# Mutating a minibinder against TsaR

The target is the HTH-type transcriptional regulator TsaR from Eubacteriales.

Target sequence: MDLRELYYLNALAEEQSISKAAERLYIAQASLSQFLRQFEAQLGSPIFVRTNKGIRPTPSGKVFLSHAKHILKEYQQAQQEFWDNENTVGGTVFFGVSSFRGSYVIPPILKKFYDQNPRATINIYEGNSMNLVEKIREGELDLALSAYPIVSTEGIQMEYLYRDEVLLVATKDHPILQQARMDETGRLRVSMEEVTRHECTLSGKDTMLGHLIRSAFGAYGLRLKSKHGNITAAFAASMARVGLALAFTYRSCIVEEPDVVYLSLGSQGLYLRLALLSPTTDYRSKATLALTKLLREELSGKNADKKTPSPSSQINEGAL

Starting binder: MTVFERAEMLVRKVVRVQAEQGGDPLTEQEQTDTATFVVQNLFAEYSDEKQRQLVLYALEQLQ

Predicted structure:
């Protein structure tokens, strides 16, 4: 048994098809099929069963493939540690982020990262907070930018990074602006109650933003008007920027345009706490540390006000 | 009223309203997300550990 055999098994498991795995590996399908038969004969039991749709792991095969994946990760880590000792920043960072925030926040950071670390690669996984936590716990990601998790955090490391403010998106001529007021800090604000008097476009509840908005308005007993409750946050924001409805975004996801304004919600604002997640391990590659540094530099300064009075000390059902 | 009672009250209210608006009861994961967002935004003055305790208390009372 050698590492090449483990790479073959991993490709078979991921593709669930001998033909697709062989294509990915740049070998003949007959060669891969012969390899699999010989390997399974050596173990004395099959790792995969054939189905009409391809192949699937057996129960024993799942156990073996899990260990094979771990062995391959340890080999990659040994290579990464060797290269780091030689003072060469390279290798691959497996980085997780949400698709909405990721599409606005991450590309400028990646540009700086690649300019500074031209021999390193970042592999991006897009997922929700639960997926990101699990992939960090399982060692499939080296780093993730995620909503700050409160429960189910065993087996990961977390670093609070910043709060990202939720903003209302409107055109300058939208009627809601007549009810908007400038606060003492120069931020334009509108009550959450006033927002409920207008048509909104909401992202789905399976998105971070959509869930946060529904939770926050629900906490005040408010009900939003929306005809489009299950679209992406980016799509909803784009519709608002052309005046079709109100929508929500994050301050980190603002698109600056002459006729678009962004309003803070209520007297205290609504926020999502963001964290960097990493595996519980003693080793972090220089490439991972470099990306971590850039994320801190670019993001942690955007919302550092921790002295803002808390809504919890002022909560009554009628206080908006 | 204790801070734990306030957190539970708000979370329960939000869970009820969301279930009514969505037409289905919230899953356990959706209840957890709701409790987390309510506590993180409306009880932000408390430490991370206290916020975790508030979330766990509210979720336990929903059962």
């Amino acid at each position: 048994m050698d590492l090449r055999e483990l790479y073959y098994l991993n490709a078979l498991a991921e593709e669930q098809s001998i033909s697709k795995a062989a294509e990915r590996l740049y070998i003949a399908q007959a060669s891969l099929s012969q390899f699999l038969r010989q390997f399974e004969a050596q173990l004395g039991s099959p790792i995969f069963v054939r189905t009409n749709k391809g192949i699937r792991p057996t129960p024993s095969g799942k156990v073996f493939l899990s260990h094979a994946k771990h062995i391959l990760k340890e080999y990659q880590q040994a290579q990464q540690e060797f290269w780091d000792n030689e003072n060469t920043v390279g290798g691959t960072v497996f980085f997780g982020v949400s698709s909405f925030r990721g599409s606005y926040v991450i590309p400028p950071i990646l540009k700086k990262f690649y300019d500074q670390n031209p021999r390193a690669t970042i592999n991006i996984y897009e997922g929700n907070s639960m997926n990101l936590v699990e992939k960090i716990r399982e060692g499939e990601l080296d780093l993730a930018l995620s909503a700050y998790p409160i429960v189910s955090t065993e087996g990961i490391q977390m670093e609070y990074l910043y709060r990202d403010e939720v903003l209302l998106v409107a055109t300058k001529d939208h009627p809601i602006l007549q009810q908007a007021r400038m606060d003492e800090t120069g931020r334009l604000r509108v009550s959450m109650e006033e927002v409920t008097r207008h048509e909104c476009t909401l992202s789905g509840k399976d998105t971070m933003l959509g869930h946060l908005i529904r939770s926050a308005f629900g906490a005040y007993g408010l009900r939003l008007k929306s005809k489009h409750g299950n679209i992406t946050a980016a799509f909803a924001a784009s519709m608002a920027r052309v005046g079709l409805a109100l929508a929500f975004t994050y301050r980190s996801c603002i698109v600056e345009e002459p006729d678009v304004v962004y309003l803070s919600l209520g007297s205290q604002g609504l926020y999502l706490r963001l964290a960097l997640l990493s595996p519980t391990t003693d080793y972090r590659s220089k490439a991972t540390l470099a990306l971590t540094k850039l994320l801190r530099e670019e993001l942690s300064g955007k919302n550092a006000d921790k002295k803002t009075p808390s809504p919890s000390s002022q909560i009554n059902e009628g206080a908006l | 009223m204790t801070v734990f009672e306030r957190a539970e009250m708000l979370v329960r209210k939000v869970v009820r309203v969301q279930a009514e608006q969505g037409g289905d009861p919230l899953t356990e994961q959706e209840q957890t997300d709701t409790a987390t967002f309510v506590v993180q935004n409306l009880f932000a003055e408390y430490s991370d550990e206290k916020q975790r305790q508030l979330v766990l208390y509210a979720l336990e009372q929903l059962q």

All structures and outcomes here come from computer predictions, and none has been measured in the lab.

## 1. What does leucine do at binder position 45?

E45L is predicted to bind far worse than the starting design, our first reference. The loop glutamate hydrogen-bonds to target S312, which a leucine side chain cannot do. That loss may matter, but the mutant cannot be placed reliably on the target, so the cause is uncertain.

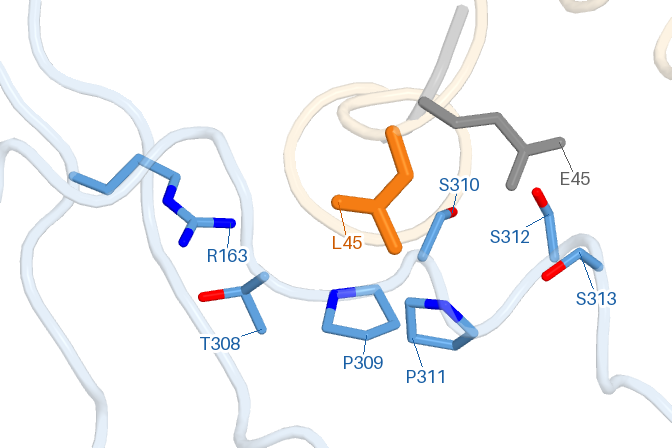
E45L overlaid on the reference pose near target S312, with the old side chain gray, the new one orange and target residues blue. These views use one predicted model apiece and draw its polar contacts as dashes; the text goes by what most predictions agree on, which may be fewer bonds.

## 2. How does tyrosine fare at position 10?

L10Y is predicted to strengthen binding greatly, and this mutant becomes the reference. In helix 1, leucine rests against target I315, whereas tyrosine meets target A219. Binder K13 also gains contact with A219, and binder V17 with target G218 and G221. The larger ring may settle the helix against these small residues, outweighing losses such as the hydrogen bond from binder Q18 to target S215.

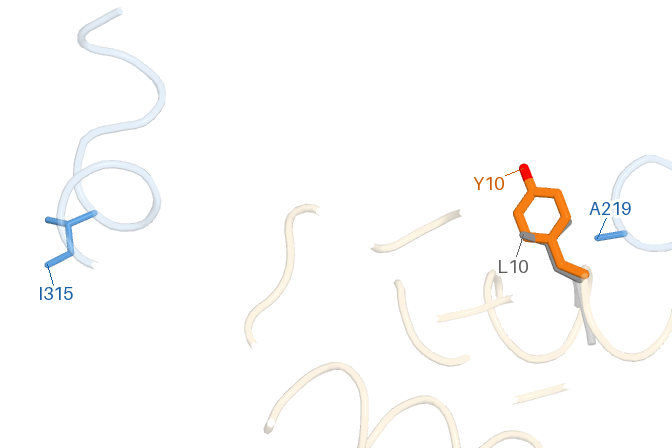
L10Y with target A219 and I315.

## 3. What if the acid at position 24 is longer?

D24E underperforms by a wide margin in silico. The loop aspartate only grazes target K205, and glutamate makes no lasting contact. Binder V17 loses target G218 and G221, and binder T34 loses its hydrogen bond to target S215, but the local contacts do not explain why.

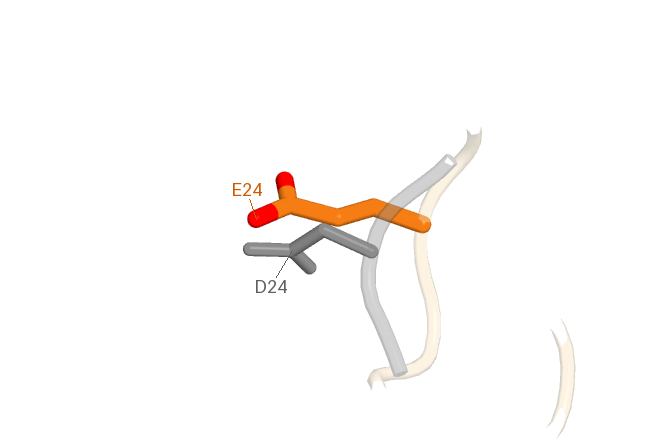
D24E, with the old binder overlaid on the new pose and no target residue near enough to draw.

## 4. How does histidine compare with lysine at position 13?

K13H is expected to be a much weaker binder. Lysine in helix 1 lies against target A219, while histidine only brushes target G218 and G221, and binder V17 loses both glycines. The shorter, stiffer side chain may be unable to follow this surface.

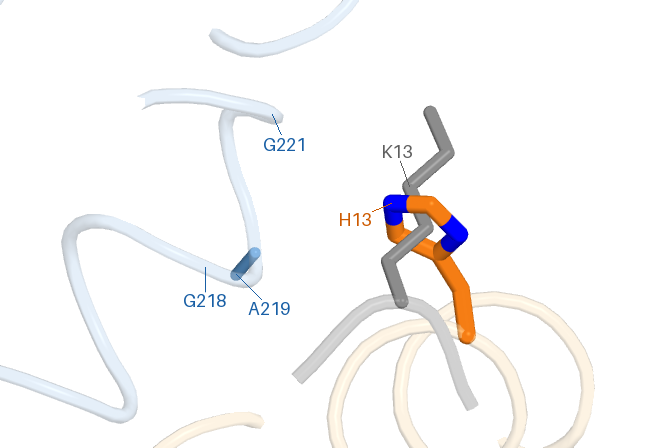
K13H with target G218, A219 and G221.

## 5. What happens with leucine at position 48?

D48L is predicted to weaken binding sharply. The helix 3 aspartate forms a salt bridge with target R273. Leucine touches target Y148 and R273 but offers no opposite charge, suggesting that nonpolar contact is a poor substitute here.

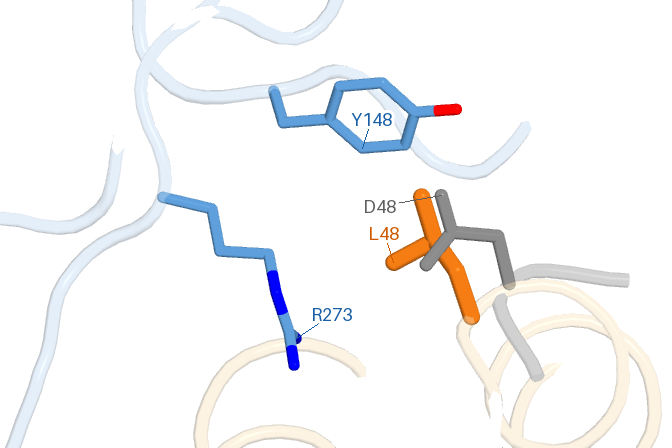
D48L with target Y148 and R273.

## 6. What does phenylalanine do at position 13?

In silico, K13F falls far below the reference. No reliable bound arrangement emerges, so the fate of the contact with target A219 is unknown. Taken with histidine, the result suggests that rigid rings fit this helix 1 site poorly.

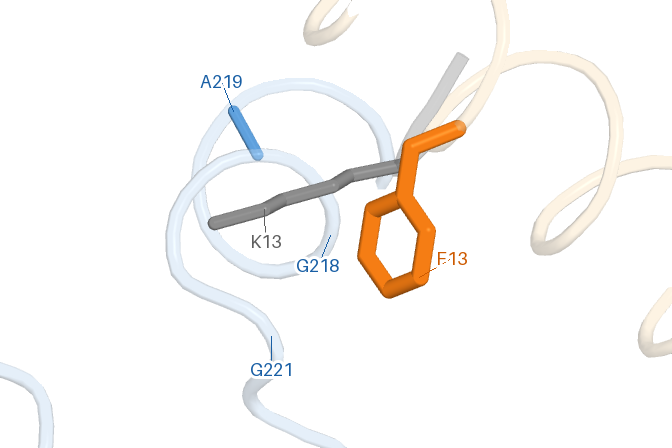
K13F with target G218, A219 and G221.

## 7. How does glutamine fare at position 37?

F37Q is predicted to bind far worse. From helix 2, phenylalanine nestles among target M208, H211, L212, S215 and L272, of which glutamine keeps only M208 and L212. A polar amide probably fills this largely hydrophobic patch less well than a broad ring.

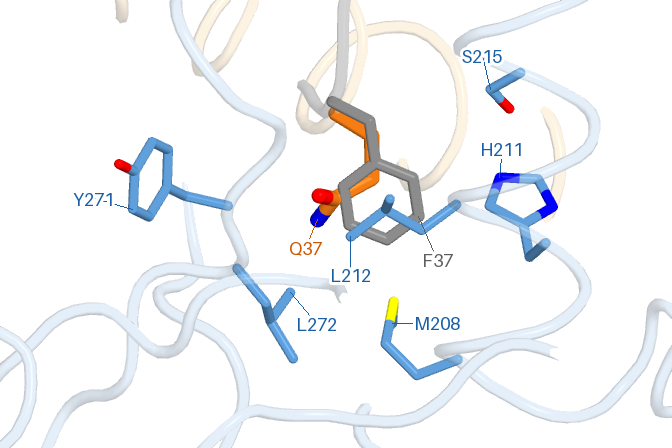
F37Q with target M208, H211, L212, S215 and L272.

## 8. What if lysine replaces arginine at position 52?

R52K leaves predicted binding about the same, and the reference stays. Either side chain leans from helix 3 onto target I150, probably because both have a long hydrocarbon stem.

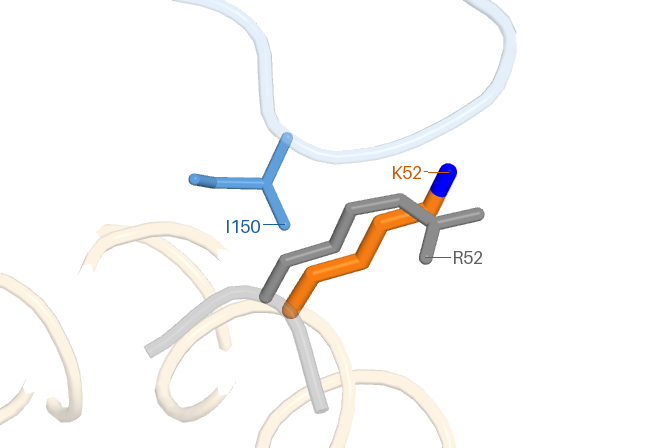
R52K with target I150.

## 9. What does glutamine do at position 13?

K13Q is predicted to bind better, making L10Y/K13Q the reference. Glutamine keeps the contact with target A219, hydrogen-bonds to its backbone and also reaches target G221. It seems to combine the flexibility the rings lack with an amide well placed for the end of the target helix.

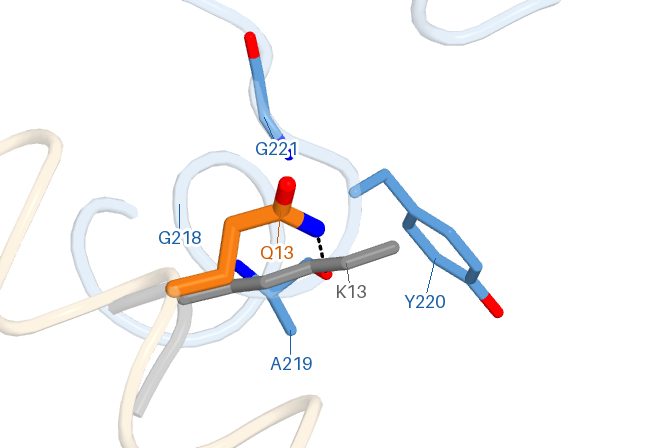
K13Q with target G218, A219, Y220 and G221.

## 10. How does isoleucine compare with leucine at position 56?

L56I performs much like the reference in silico and is not kept. Both helix 3 side chains touch target V151, and binder Q40 gains contact with target I150. The branching of this hydrophobic residue appears to matter little.

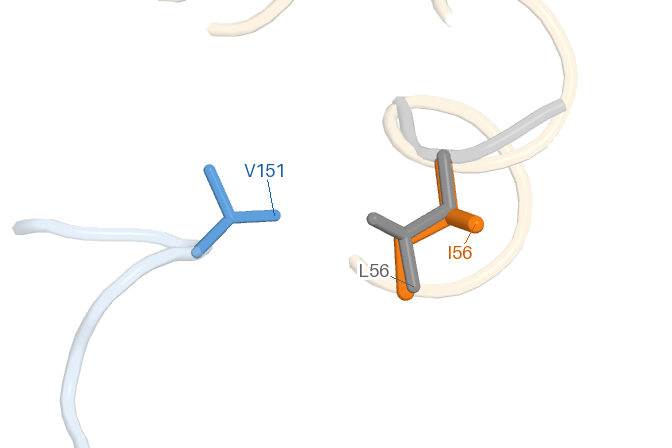
L56I with target V151.

## 11. What happens with glutamate at position 56?

A much weaker binder is expected from L56E. Glutamate still reaches target V151, but a charge beside that nonpolar side chain probably carries a cost that leucine and isoleucine avoid. Binder F37 also loses contact with target M208.

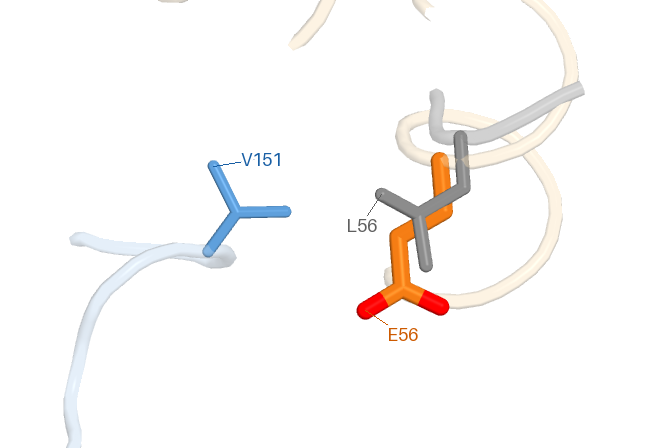
L56E with target V151.

## 12. What if serine replaces threonine at position 2?

T2S makes no appreciable difference to predicted binding and is set aside. Neither residue holds a steady target contact from the binder's N-terminal loop, so the lost methyl group probably has little to do.

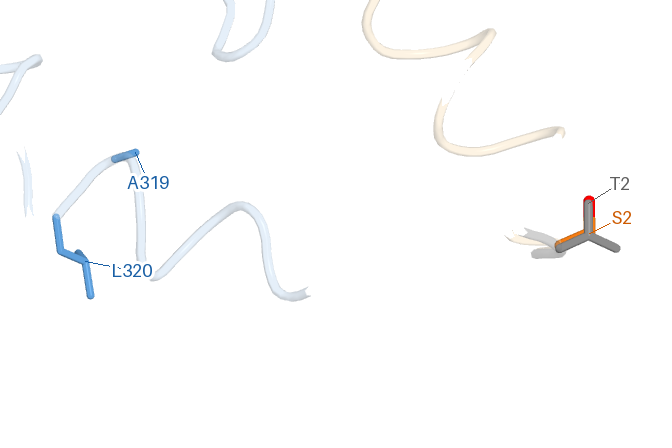
T2S with target A319 and L320.

## 13. How does methionine fare at position 52?

R52M is predicted to bind about as well as the reference, which keeps its arginine. Methionine preserves packing against target I150 but gives up the hydrogen bond that arginine makes to its backbone in this reference. As with lysine, packing seems to be what counts.

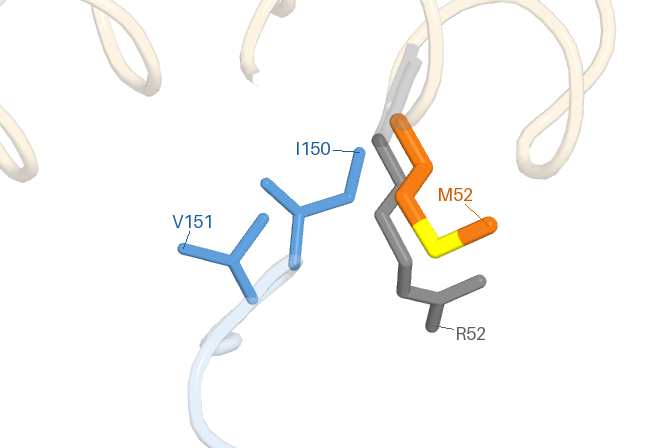
R52M with target I150 and V151.

## 14. What does arginine do at position 42?

L42R is predicted to weaken binding. Leucine in helix 2 sits against target Y220, and arginine keeps that contact while adding a hydrogen bond to it. The new bond may not repay the cost of partly shielding a charge from water.

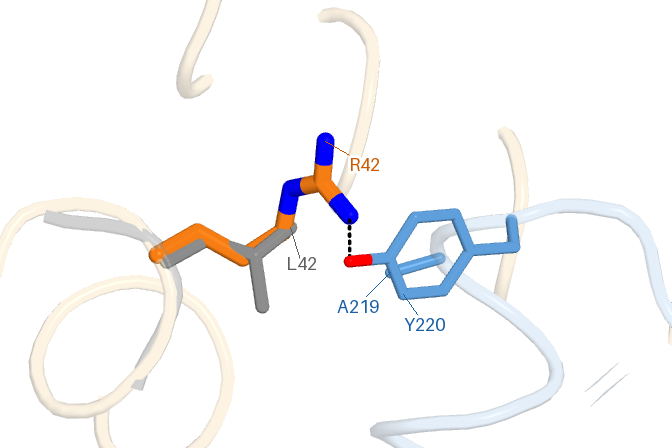
L42R with target A219 and Y220.

## 15. What happens with glutamate at position 46?

Y46E roughly ties with the reference in silico and is not carried forward. Neither side chain at this loop position engages the target consistently, which may explain why so large a chemical change is tolerated.

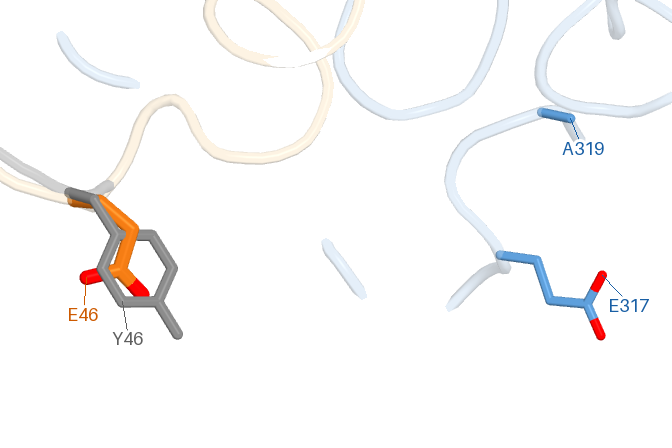
Y46E with target E317 and A319.

## 16. How does alanine compare with valine at position 14?

V14A outperforms the reference in silico and is kept. Like valine, alanine in helix 1 touches target S215, G218 and A219. Binder V17 now reaches target R223, and binder Q18 meets target R214 and hydrogen-bonds to S215, although binder T34 loses a backbone hydrogen bond to target H211. The smaller side chain may let the helices sit closer. The Q18 bond alone is an unlikely explanation, since it also appears in several mutants predicted to bind worse.

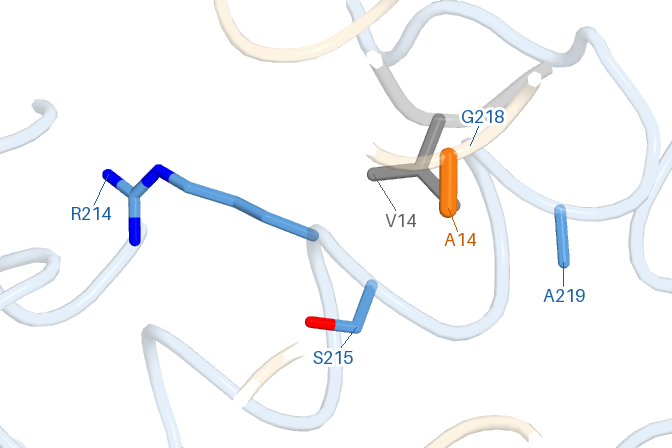
V14A with target R214, S215, G218 and A219.

## What does this target want from a binder?

The best design is L10Y/K13Q/V14A, which has a confidently modelled interface and is predicted to bind far better than the start.

Final sequence: MTVFERAEMYVRQAVRVQAEQGGDPLTEQEQTDTATFVVQNLFAEYSDEKQRQLVLYALEQLQ

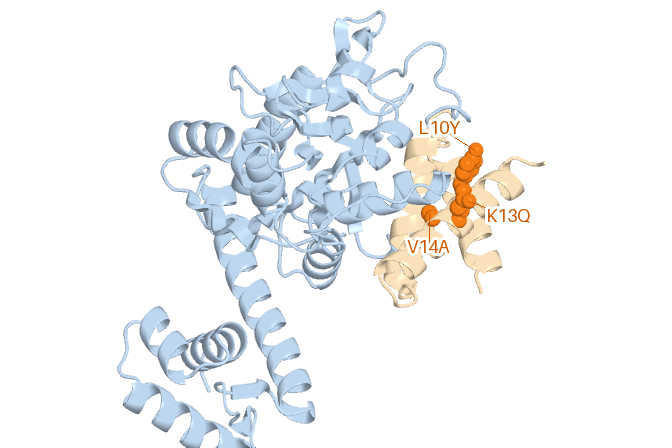
The final complex, with the target pale blue, the binder pale orange and the L10Y/K13Q/V14A side chains as orange spheres.

Where binder helix 1 meets the target from S215 to G221, the predictions favor tyrosine at 10, glutamine at 13 to bond with the target backbone, and a small alanine at 14. In helix 2, they favor nonpolar packing, with phenylalanine at 37 against target H211, L212 and L272, and leucine at 42 against target Y220.

In helix 3, they favor aspartate at 48 to pair with target R273, a long side chain at 52 along target I150, and leucine or isoleucine at 56 beside target V151. Binder positions 2 and 46 tolerate the mutations tried, while binder D24 and E45 are best retained, for less clear reasons.

The predictions argue against rings at binder position 13, a polar amide at 37, arginine at 42, glutamate at 56, and trading the salt bridge at 48 for nonpolar contact.